# Fitting a nanobody to the helices of an ATP-cone protein

A helical surface that mixes charged and nonpolar side chains poses a double problem: a binder has to cover the nonpolar patches without stripping water from charges it cannot pair. The target here, an ATP-cone domain-containing protein from Candidatus Methanofastidiosa, presented such a surface, with acids and bases lying close to alanines and larger hydrophobic residues.

Target sequence: MTDVIKRDGRRERFDEEKLKASILAAAREAGVMSKRGVEDLIENVSATVIAFSRGKKEVETKTLKDMILTDLDRVEKRISEAWREFDRTKQ

Starting nanobody (VHH) sequence: QVQLVESGGGLVQAGGSLRLSCAASGFTLRKRNVAWFRRAPGKEREFVAAINGLTGRTFYTDSVKGRFTISRDHAKNTVSLQMNSLRPEDTAVYYCATNKKRTTGFYWGQGTRVTVSA

Computed backbone of the complex, before any changes:
């Protein structure tokens, strides 16, 4: 069972479905959910991060976010831009 | 029906190399994420390496960076793990896996055993 370490040092249980839901929310904010293949894209970028986290006691949130954002920047930048904007405004 | 079959395991001296292969049947690995995991005796399965089927990016757990290389052969519908500079702590059963759609689960192969002797 894996925990995520937040930027402020807090520890939370890693929720793999919440991760996928976060990417979906960014895709909805970016207005791209009607684009063909977006669900497969989200599934694809999340699966690597989920695999990476399996079997670890802990992972840093920033590591997981960087992995996802880098993949999204290469294949659908509108989603990664929306996610970065959400993070910048949420405190 | 999705099936993954690992091969290439065996006994090797520390410092040696092995190349593992993961062959898919019943589906194509094109655009699929494929990961290698390993399970040492008494431990949980842990992530080793992955290749993202959409971007081609590769990811490695820290202990294998610079020593292991994951690659994909579309013509053979396989993913390989080249393991160099092997250490006794790399001893494990190695599994390949790909994600199930619409869940966080994986399809797993049966595993191939790697034993690294001092």
């Amino acid at each position: 069972m894996t925990d995520v370490i937040k930027r402020d040092g807090r520890r939370e249980r890693f929720d793999e479905e919440k991760l996928k839901a976060s990417i979906l929310a960014a895709a909805r904010e970016a207005g791209v959910m009607s684009k063909r293949g977006v669900e497969d894209l989200i599934e694809n970028v999340s699966a690597t991060v989920i695999a990476f986290s399996r079997g670890k006691k802990e992972v840093e949130t920033k590591t997981l976010k960087d992995m996802i954002l880098t993949d999204l920047d290469r294949v659908e930048k509108r989603i990664s831009e929306a996610w970065r904007e959400f993070d910048r405004t949420k405190q | 029906q999705v099936q993954l079959v690992e091969s290439g395991g065996g006994l090797v001296q520390a410092g040696g190399s092995l190349r593992l292969s993961c062959a898919a049947s019943g589906f194509t690995l094109r655009k699929r994420n494929v990961a290698w995991f390993r399970r040492a005796p008494g431990k949980e399965r842990e992530f080793v390496a992955a290749i993202n089927g959409l971007t081609g990016r590769t990811f490695y757990t820290d202990s294998v960076k610079g020593r292991f290389t994951i690659s994909r052969d579309h013509a053979k519908n396989t993913v390989s793990l080249q393991m160099n500079s092997l250490r006794p702590e790399d001893t494990a059963v190695y599994y390949c896996a790909t994600n199930k759609k619409r869940t966080t689960g994986f399809y797993w192969g049966q595993g191939t055993r790697v034993t690294v002797s001092a």

All structures were computed, and each effect reflects a model's rating of the interface, not a measurement. Numbering runs sequentially along each chain and follows no antibody scheme. Every change was made in the binder, whose three binding loops are CDR1, CDR2 and CDR3, and each variant was compared with the parent sequence, meaning the best design up to that point.

## CDR2 around target Asp71

The N52R variant, in CDR2, was predicted to bind far worse. In the parent sequence, binder Asn52 hydrogen-bonded to target Asn44, Thr48 and Asp71. Arginine might seem a natural partner for that aspartate, but the variant could not be placed on the target with confidence. A site suited to a short amide probably lacked room for so long a side chain.

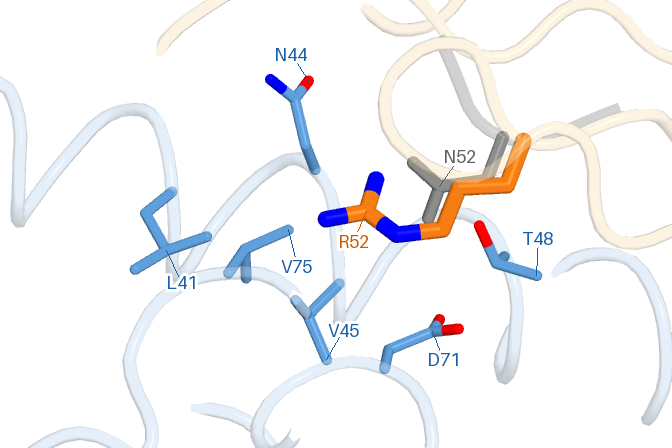
N52R near target Asn44, Thr48 and Asp71, with the old side chain in gray, the new one in orange and target residues in blue. Dashes in these pictures mark polar contacts in a single prediction; the text goes by what most predictions agree on, which may be fewer bonds.

Further along the loop, T55H made predicted binding worse. Binder Thr55 hydrogen-bonded to target Asp71 and lay against both Asp71 and Arg74, and histidine did the same. Nearby, however, binder Arg57 lost its hydrogen bond to the backbone of target Met67, suggesting that the larger ring disturbed its neighbors.

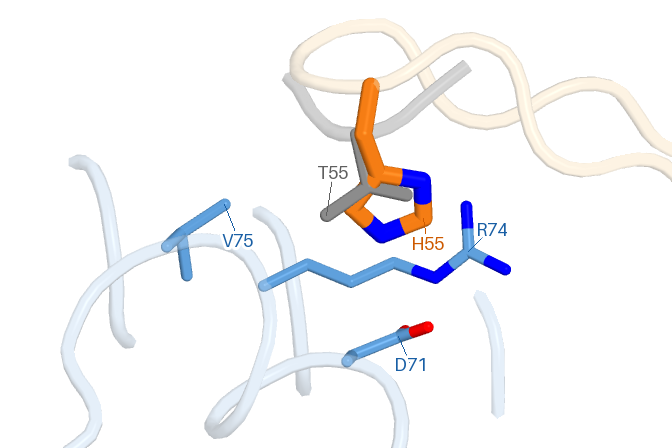
T55H beside target Asp71, Arg74 and Val75.

## CDR3 along the target helices

With R102I in CDR3, the nanobody was predicted to bind worse. Binder Arg102 had used its backbone to hydrogen-bond to target Glu43, whereas isoleucine made no lasting contact. Binder Thr104 also lost its packing against target Ile50 and its backbone hydrogen bond to target Arg54. Isoleucine branches close to the main chain, which may have altered the path of the loop.

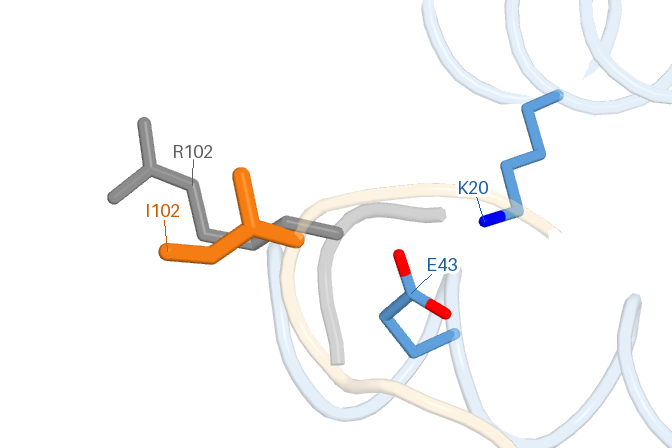
R102I with target Lys20 and Glu43.

F106L, later in CDR3, was predicted to bind far worse. The ring of binder Phe106 rested on target Ile50, Ala51 and Arg54, and with leucine no reliable arrangement of the complex emerged. Hydrophobicity alone was apparently insufficient, perhaps because leucine lacks the broad, flat face needed to span these residues.

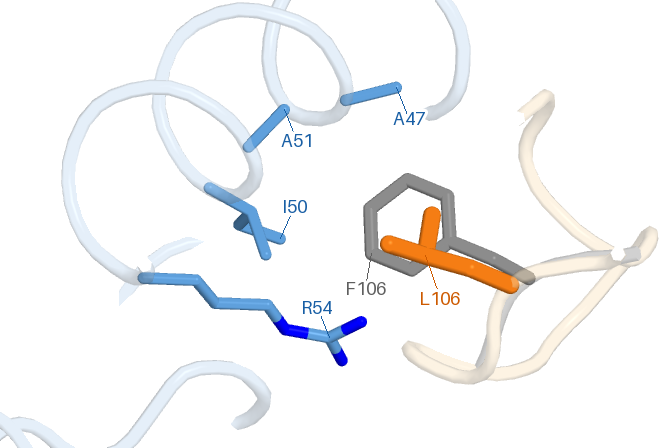
F106L facing target Ala47, Ile50, Ala51 and Arg54.

## Packing near target Leu41 and Ala47

The CDR2 change L54I was predicted to bind better and was carried forward. Binder Leu54 touched target Leu41 and Asn44; isoleucine kept both contacts and also reached target Val75. Elsewhere, binder Asn33 gained packing against target Thr48, binder Arg102 a salt bridge to target Glu39, and binder Thr104 a hydrogen bond to target Glu17. Leucine and isoleucine are isomers, so the benefit probably came from shape.

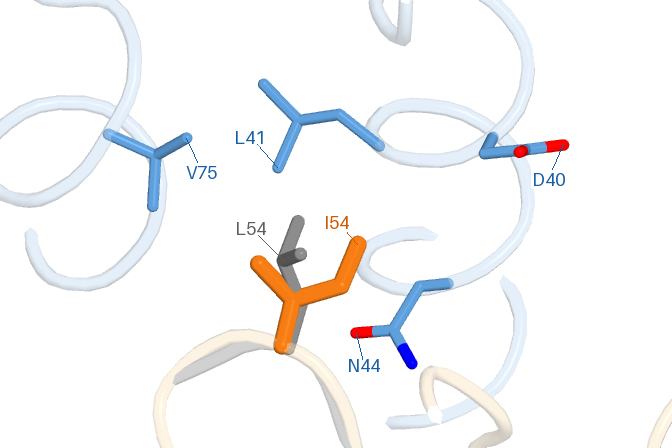
L54I among target Asp40, Leu41, Asn44 and Val75.

In this new parent sequence, N99M in CDR3 led to worse predicted binding. Binder Asn99 sat against target Ala47, and methionine extended that contact to target Ile50, while binder Thr104 lost its hydrogen bond to target Glu17. The longer chain may have intruded on a patch already covered by binder Thr104 and Phe106.

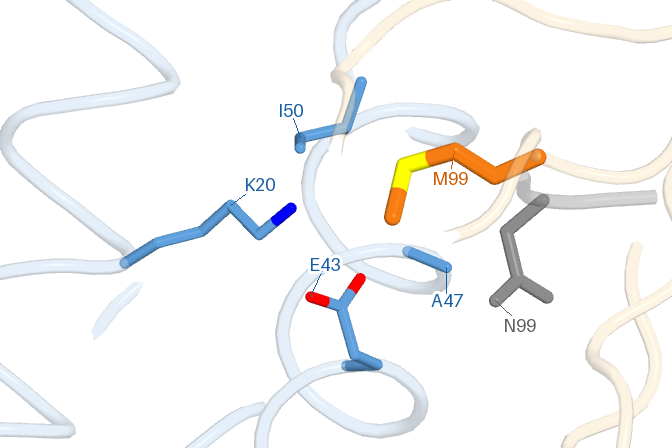
N99M near target Glu43, Ala47 and Ile50.

## CDR3 beside target Glu16 and Glu17

T104R left predicted binding about the same. Binder Thr104 had hydrogen-bonded to target Glu16 and Glu17, packed against both and Ile50, and made a backbone hydrogen bond to target Arg54. Arginine kept only the packing against Glu16. The binder also lost its salt bridges to target Glu39 and Asp40, and the backbone bond from its Phe47 to target Arg54. New contacts may have compensated: binder Asn99 bonded to the backbone of target Ala47, and binder Trp108 met target Arg54. Like every neutral change, this one was not kept.

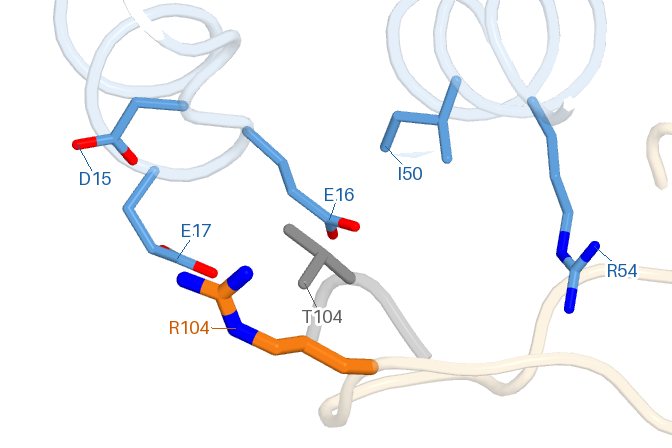
T104R with target Glu16, Glu17, Ile50 and Arg54.

Tyrosine at the same position, T104Y, was predicted to bind worse. It lay against target Glu16, Glu17, Lys20 and Ile50, but of threonine's hydrogen bonds only that to Glu17 remained. In CDR1, binder Lys31 lost its backbone bond to target Asn44, and binder Asn33 its packing against target Ala47 and Thr48. Accommodating the ring may have shifted the nanobody at that loop's expense.

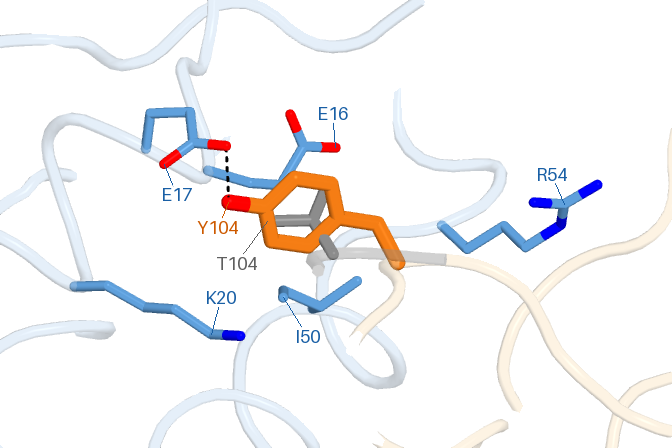
T104Y beside target Glu16, Glu17, Lys20 and Ile50.

## CDR2 facing target Asn44

Far worse binding was predicted for N52W. Binder Asn52 hydrogen-bonded to target Asn44 and Asp71 in the parent sequence, and the tryptophan variant yielded no trustworthy binding geometry. Arginine and tryptophan differ greatly in chemistry but are both large, so their shared result pointed to a size limit here.

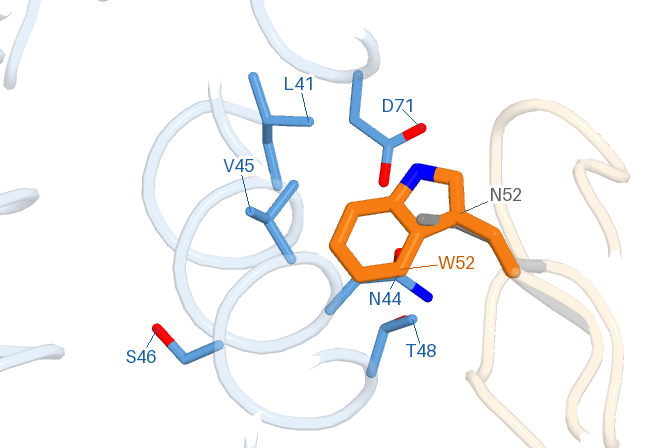
N52W, laid onto the earlier design's pose, with target Asn44, Thr48 and Asp71.

Next door, G53N was predicted to bind about as well as the parent sequence. Binder Gly53 only grazed target Asn44, and asparagine formed a hydrogen bond to it. Meanwhile binder Lys31 lost its backbone bond to that same residue, and binder Asn33 its packing against target Ala47 and Thr48. The gain and the losses seemed to cancel.

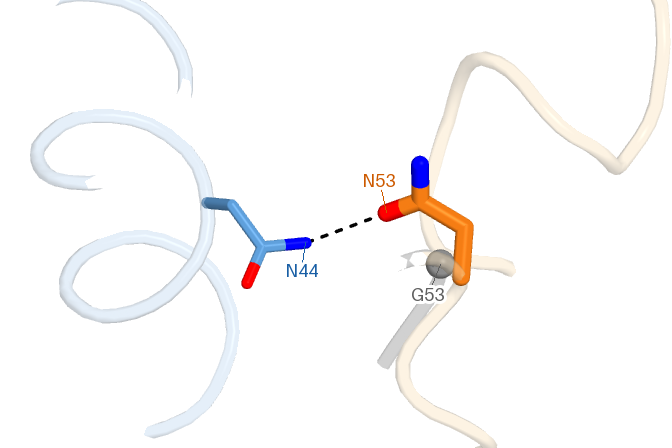
G53N next to target Asn44.

## The surroundings of target Arg54 and Arg74

The CDR3 variant F106D was predicted to bind far worse. Where phenylalanine had covered target Ile50, Ala51 and Arg54, aspartate found no stable partner, not even the arginine. Binder Asn33 lost its packing against target Ala47 and Thr48, and binder Lys101 its salt bridge to target Asp40. Together with F106L, this suggested that the patch called for a broad nonpolar surface more than an opposite charge.

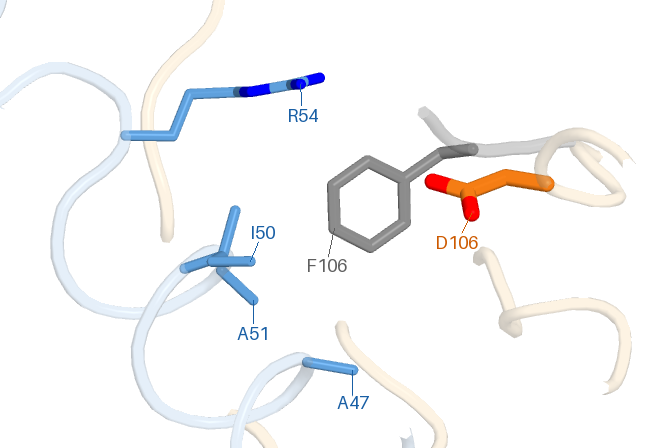
F106D opposite target Ile50, Ala51 and Arg54.

Removing a CDR2 side chain with T55G made little difference to predicted binding. Glycine gave up threonine's hydrogen bond and packing with target Asp71 and merely brushed target Arg74. Binder Asn52 traded its bond to target Asn44 for contact with Thr48, binder Gly53 gained a backbone bond to target Asn44, and binder Ile54 reached target Val45. The loop seemed to absorb a missing side chain more easily than histidine's added bulk.

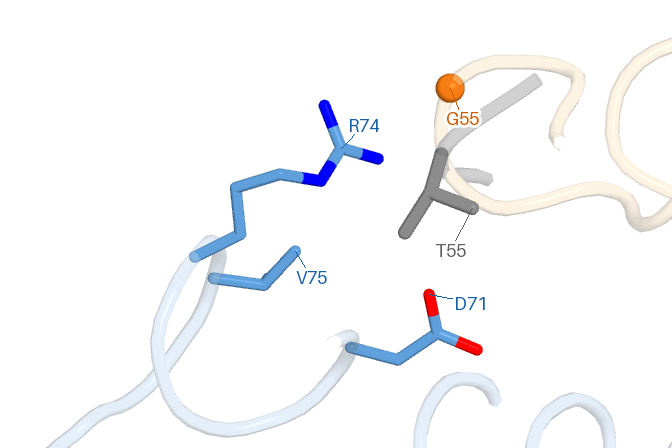
T55G near target Asp71, Arg74 and Val75.

## CDR3 and CDR1 over target Ala47

N99H, in CDR3, was predicted to bind better and joined L54I in the parent sequence. Histidine preserved asparagine's contact with target Ala47 and added packing against target Glu43. Its compact polar ring plausibly filled space beside the glutamate without extending toward target Ile50 as methionine had.

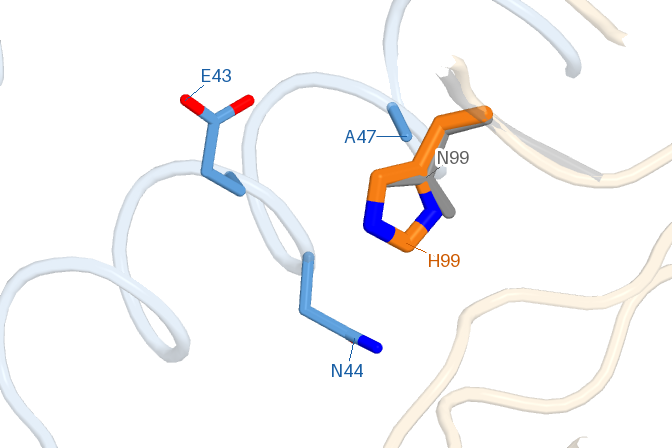
N99H with target Glu43, Asn44 and Ala47.

Changing that histidine to arginine, H99R, made predicted binding far worse. Arginine formed salt bridges with target Glu16 and Glu43 and touched Ala47 and Ile50, but it also approached the positive charge of target Lys20. Binder Asn33 gained hydrogen bonds to target Asn44, and binder Phe37 met target Arg54. Against these gains, binder Lys101 and Arg102 lost their salt bridges, and binder Phe47 its backbone bond to target Arg54. Excess length and charge repulsion probably outweighed the new pairings.

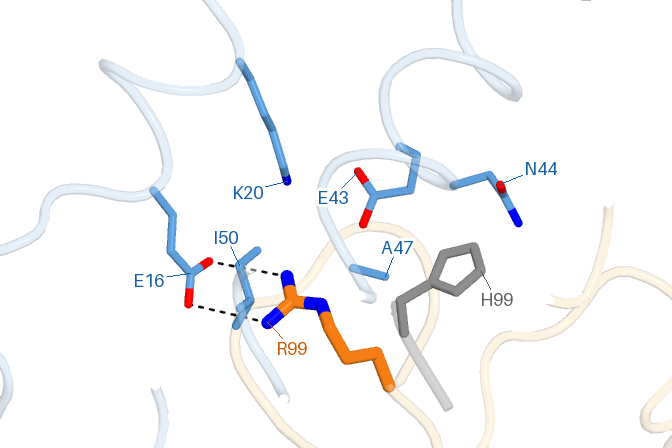
H99R among target Glu16, Lys20, Glu43, Ala47 and Ile50.

For N33A in CDR1, the prediction was better binding, and the change was kept. Binder Asn33 had lain against target Ala47 and Thr48 and hydrogen-bonded to the latter. Alanine instead rested on target Asn44 and bonded to it through its backbone, while binder Asn52 also gained packing there. The smaller side chain may have let both loops settle more snugly around that target residue.

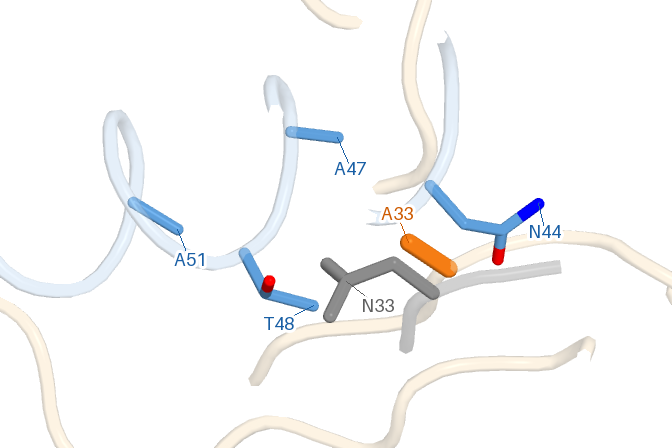
N33A beside target Asn44, Ala47 and Thr48.

## Loop positions near target Asn44, Glu39 and Arg54

Predicted binding was essentially unchanged by G53A in CDR2. By now binder Gly53 made a backbone hydrogen bond to target Asn44, and alanine retained it, although binder Ala33 lost its packing there. As with G53N, adding a side chain brought no evident advantage.

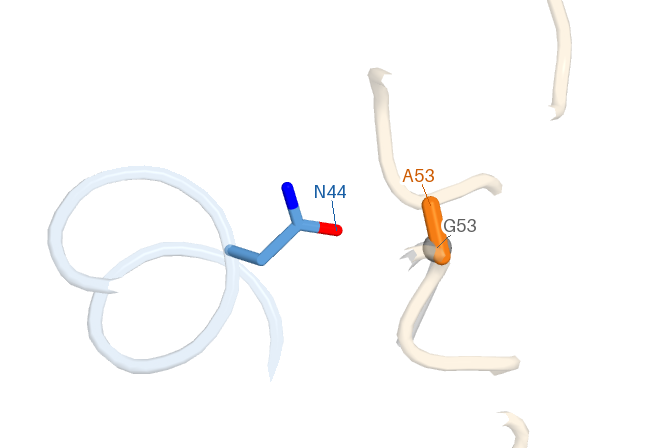
G53A alongside target Asn44.

The CDR3 variant R102Y was predicted to bind much like the parent sequence. Tyrosine replaced arginine's salt bridge to target Glu39 with a hydrogen bond and packing, and kept the backbone bond to target Glu43. Since isoleucine had lost that bond in an earlier parent sequence, backbone placement may have mattered more here than positive charge.

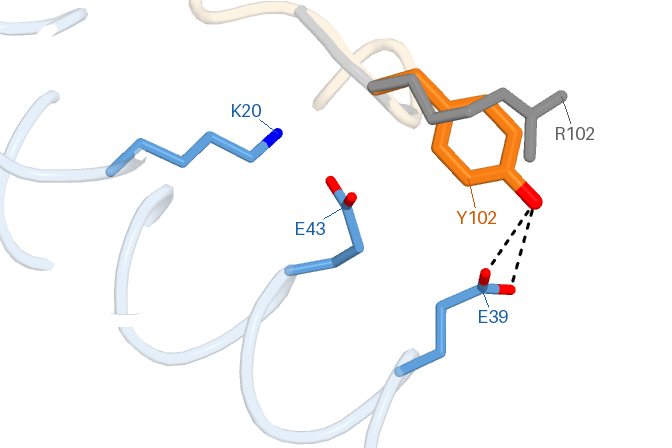
R102Y with target Lys20, Glu39 and Glu43.

G105Q, in the same loop, had no clear effect on predicted binding. Binder Gly105 made only glancing contact with target Arg54, and glutamine formed no persistent contact at all. The added side chain presumably remained in solvent.

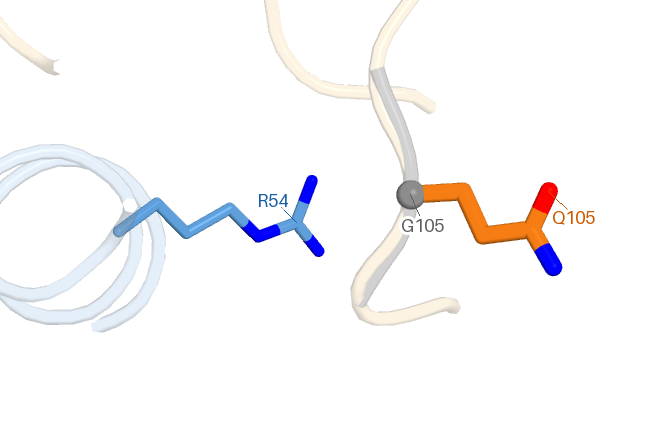
G105Q and target Arg54.

With K31M in CDR1, predicted binding stayed about level. Lysine and methionine each hydrogen-bonded to target Asn44 through the main chain, which probably explained why the charge was dispensable.

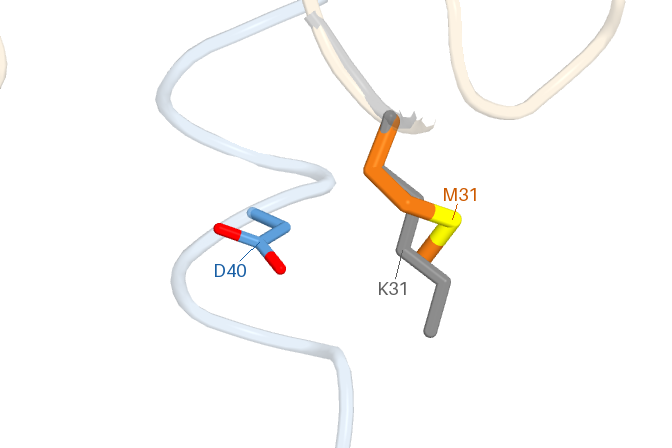
K31M shown with target Asp40.

## The interface as a whole

The best design carried N33A/L54I/N99H and was predicted to bind far better than the starting nanobody, with a confidently modelled interface.

Its sequence: QVQLVESGGGLVQAGGSLRLSCAASGFTLRKRAVAWFRRAPGKEREFVAAINGITGRTFYTDSVKGRFTISRDHAKNTVSLQMNSLRPEDTAVYYCATHKKRTTGFYWGQGTRVTVSA

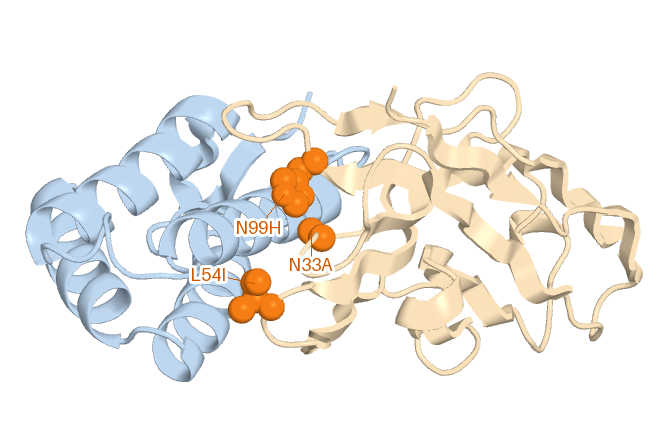
The final complex, with the target in pale blue, the binder in pale orange and the N33A/L54I/N99H side chains as orange spheres.

The predictions favored keeping binder Asn52, a small polar residue between target Asn44 and Asp71, and binder Phe106, an aromatic cover for target Ile50, Ala51 and Arg54. Around these they favored close fit: a small alanine at binder position 33, isoleucine at 54 to reach target Val75, and a compact histidine at 99 against target Glu43 and Ala47. Binder Phe37, Phe47 and Phe59 supplied further packing, and binder Arg57 and Lys101 paired with target Asp71 and Asp40, although none of these was varied.

Binder positions 31, 53 and 105 tolerated the changes tried, as did 55 with glycine, 102 with tyrosine and 104 with arginine. The predictions disfavored bulk at 52 and 55, long flexible chains at 99, isoleucine at 102, tyrosine at 104 and loss of the ring at 106. Despite the target's many acidic residues, no added arginine improved predicted binding. The favored side chains were those that fitted locally while leaving the surrounding backbone hydrogen bonds and salt bridges largely in place.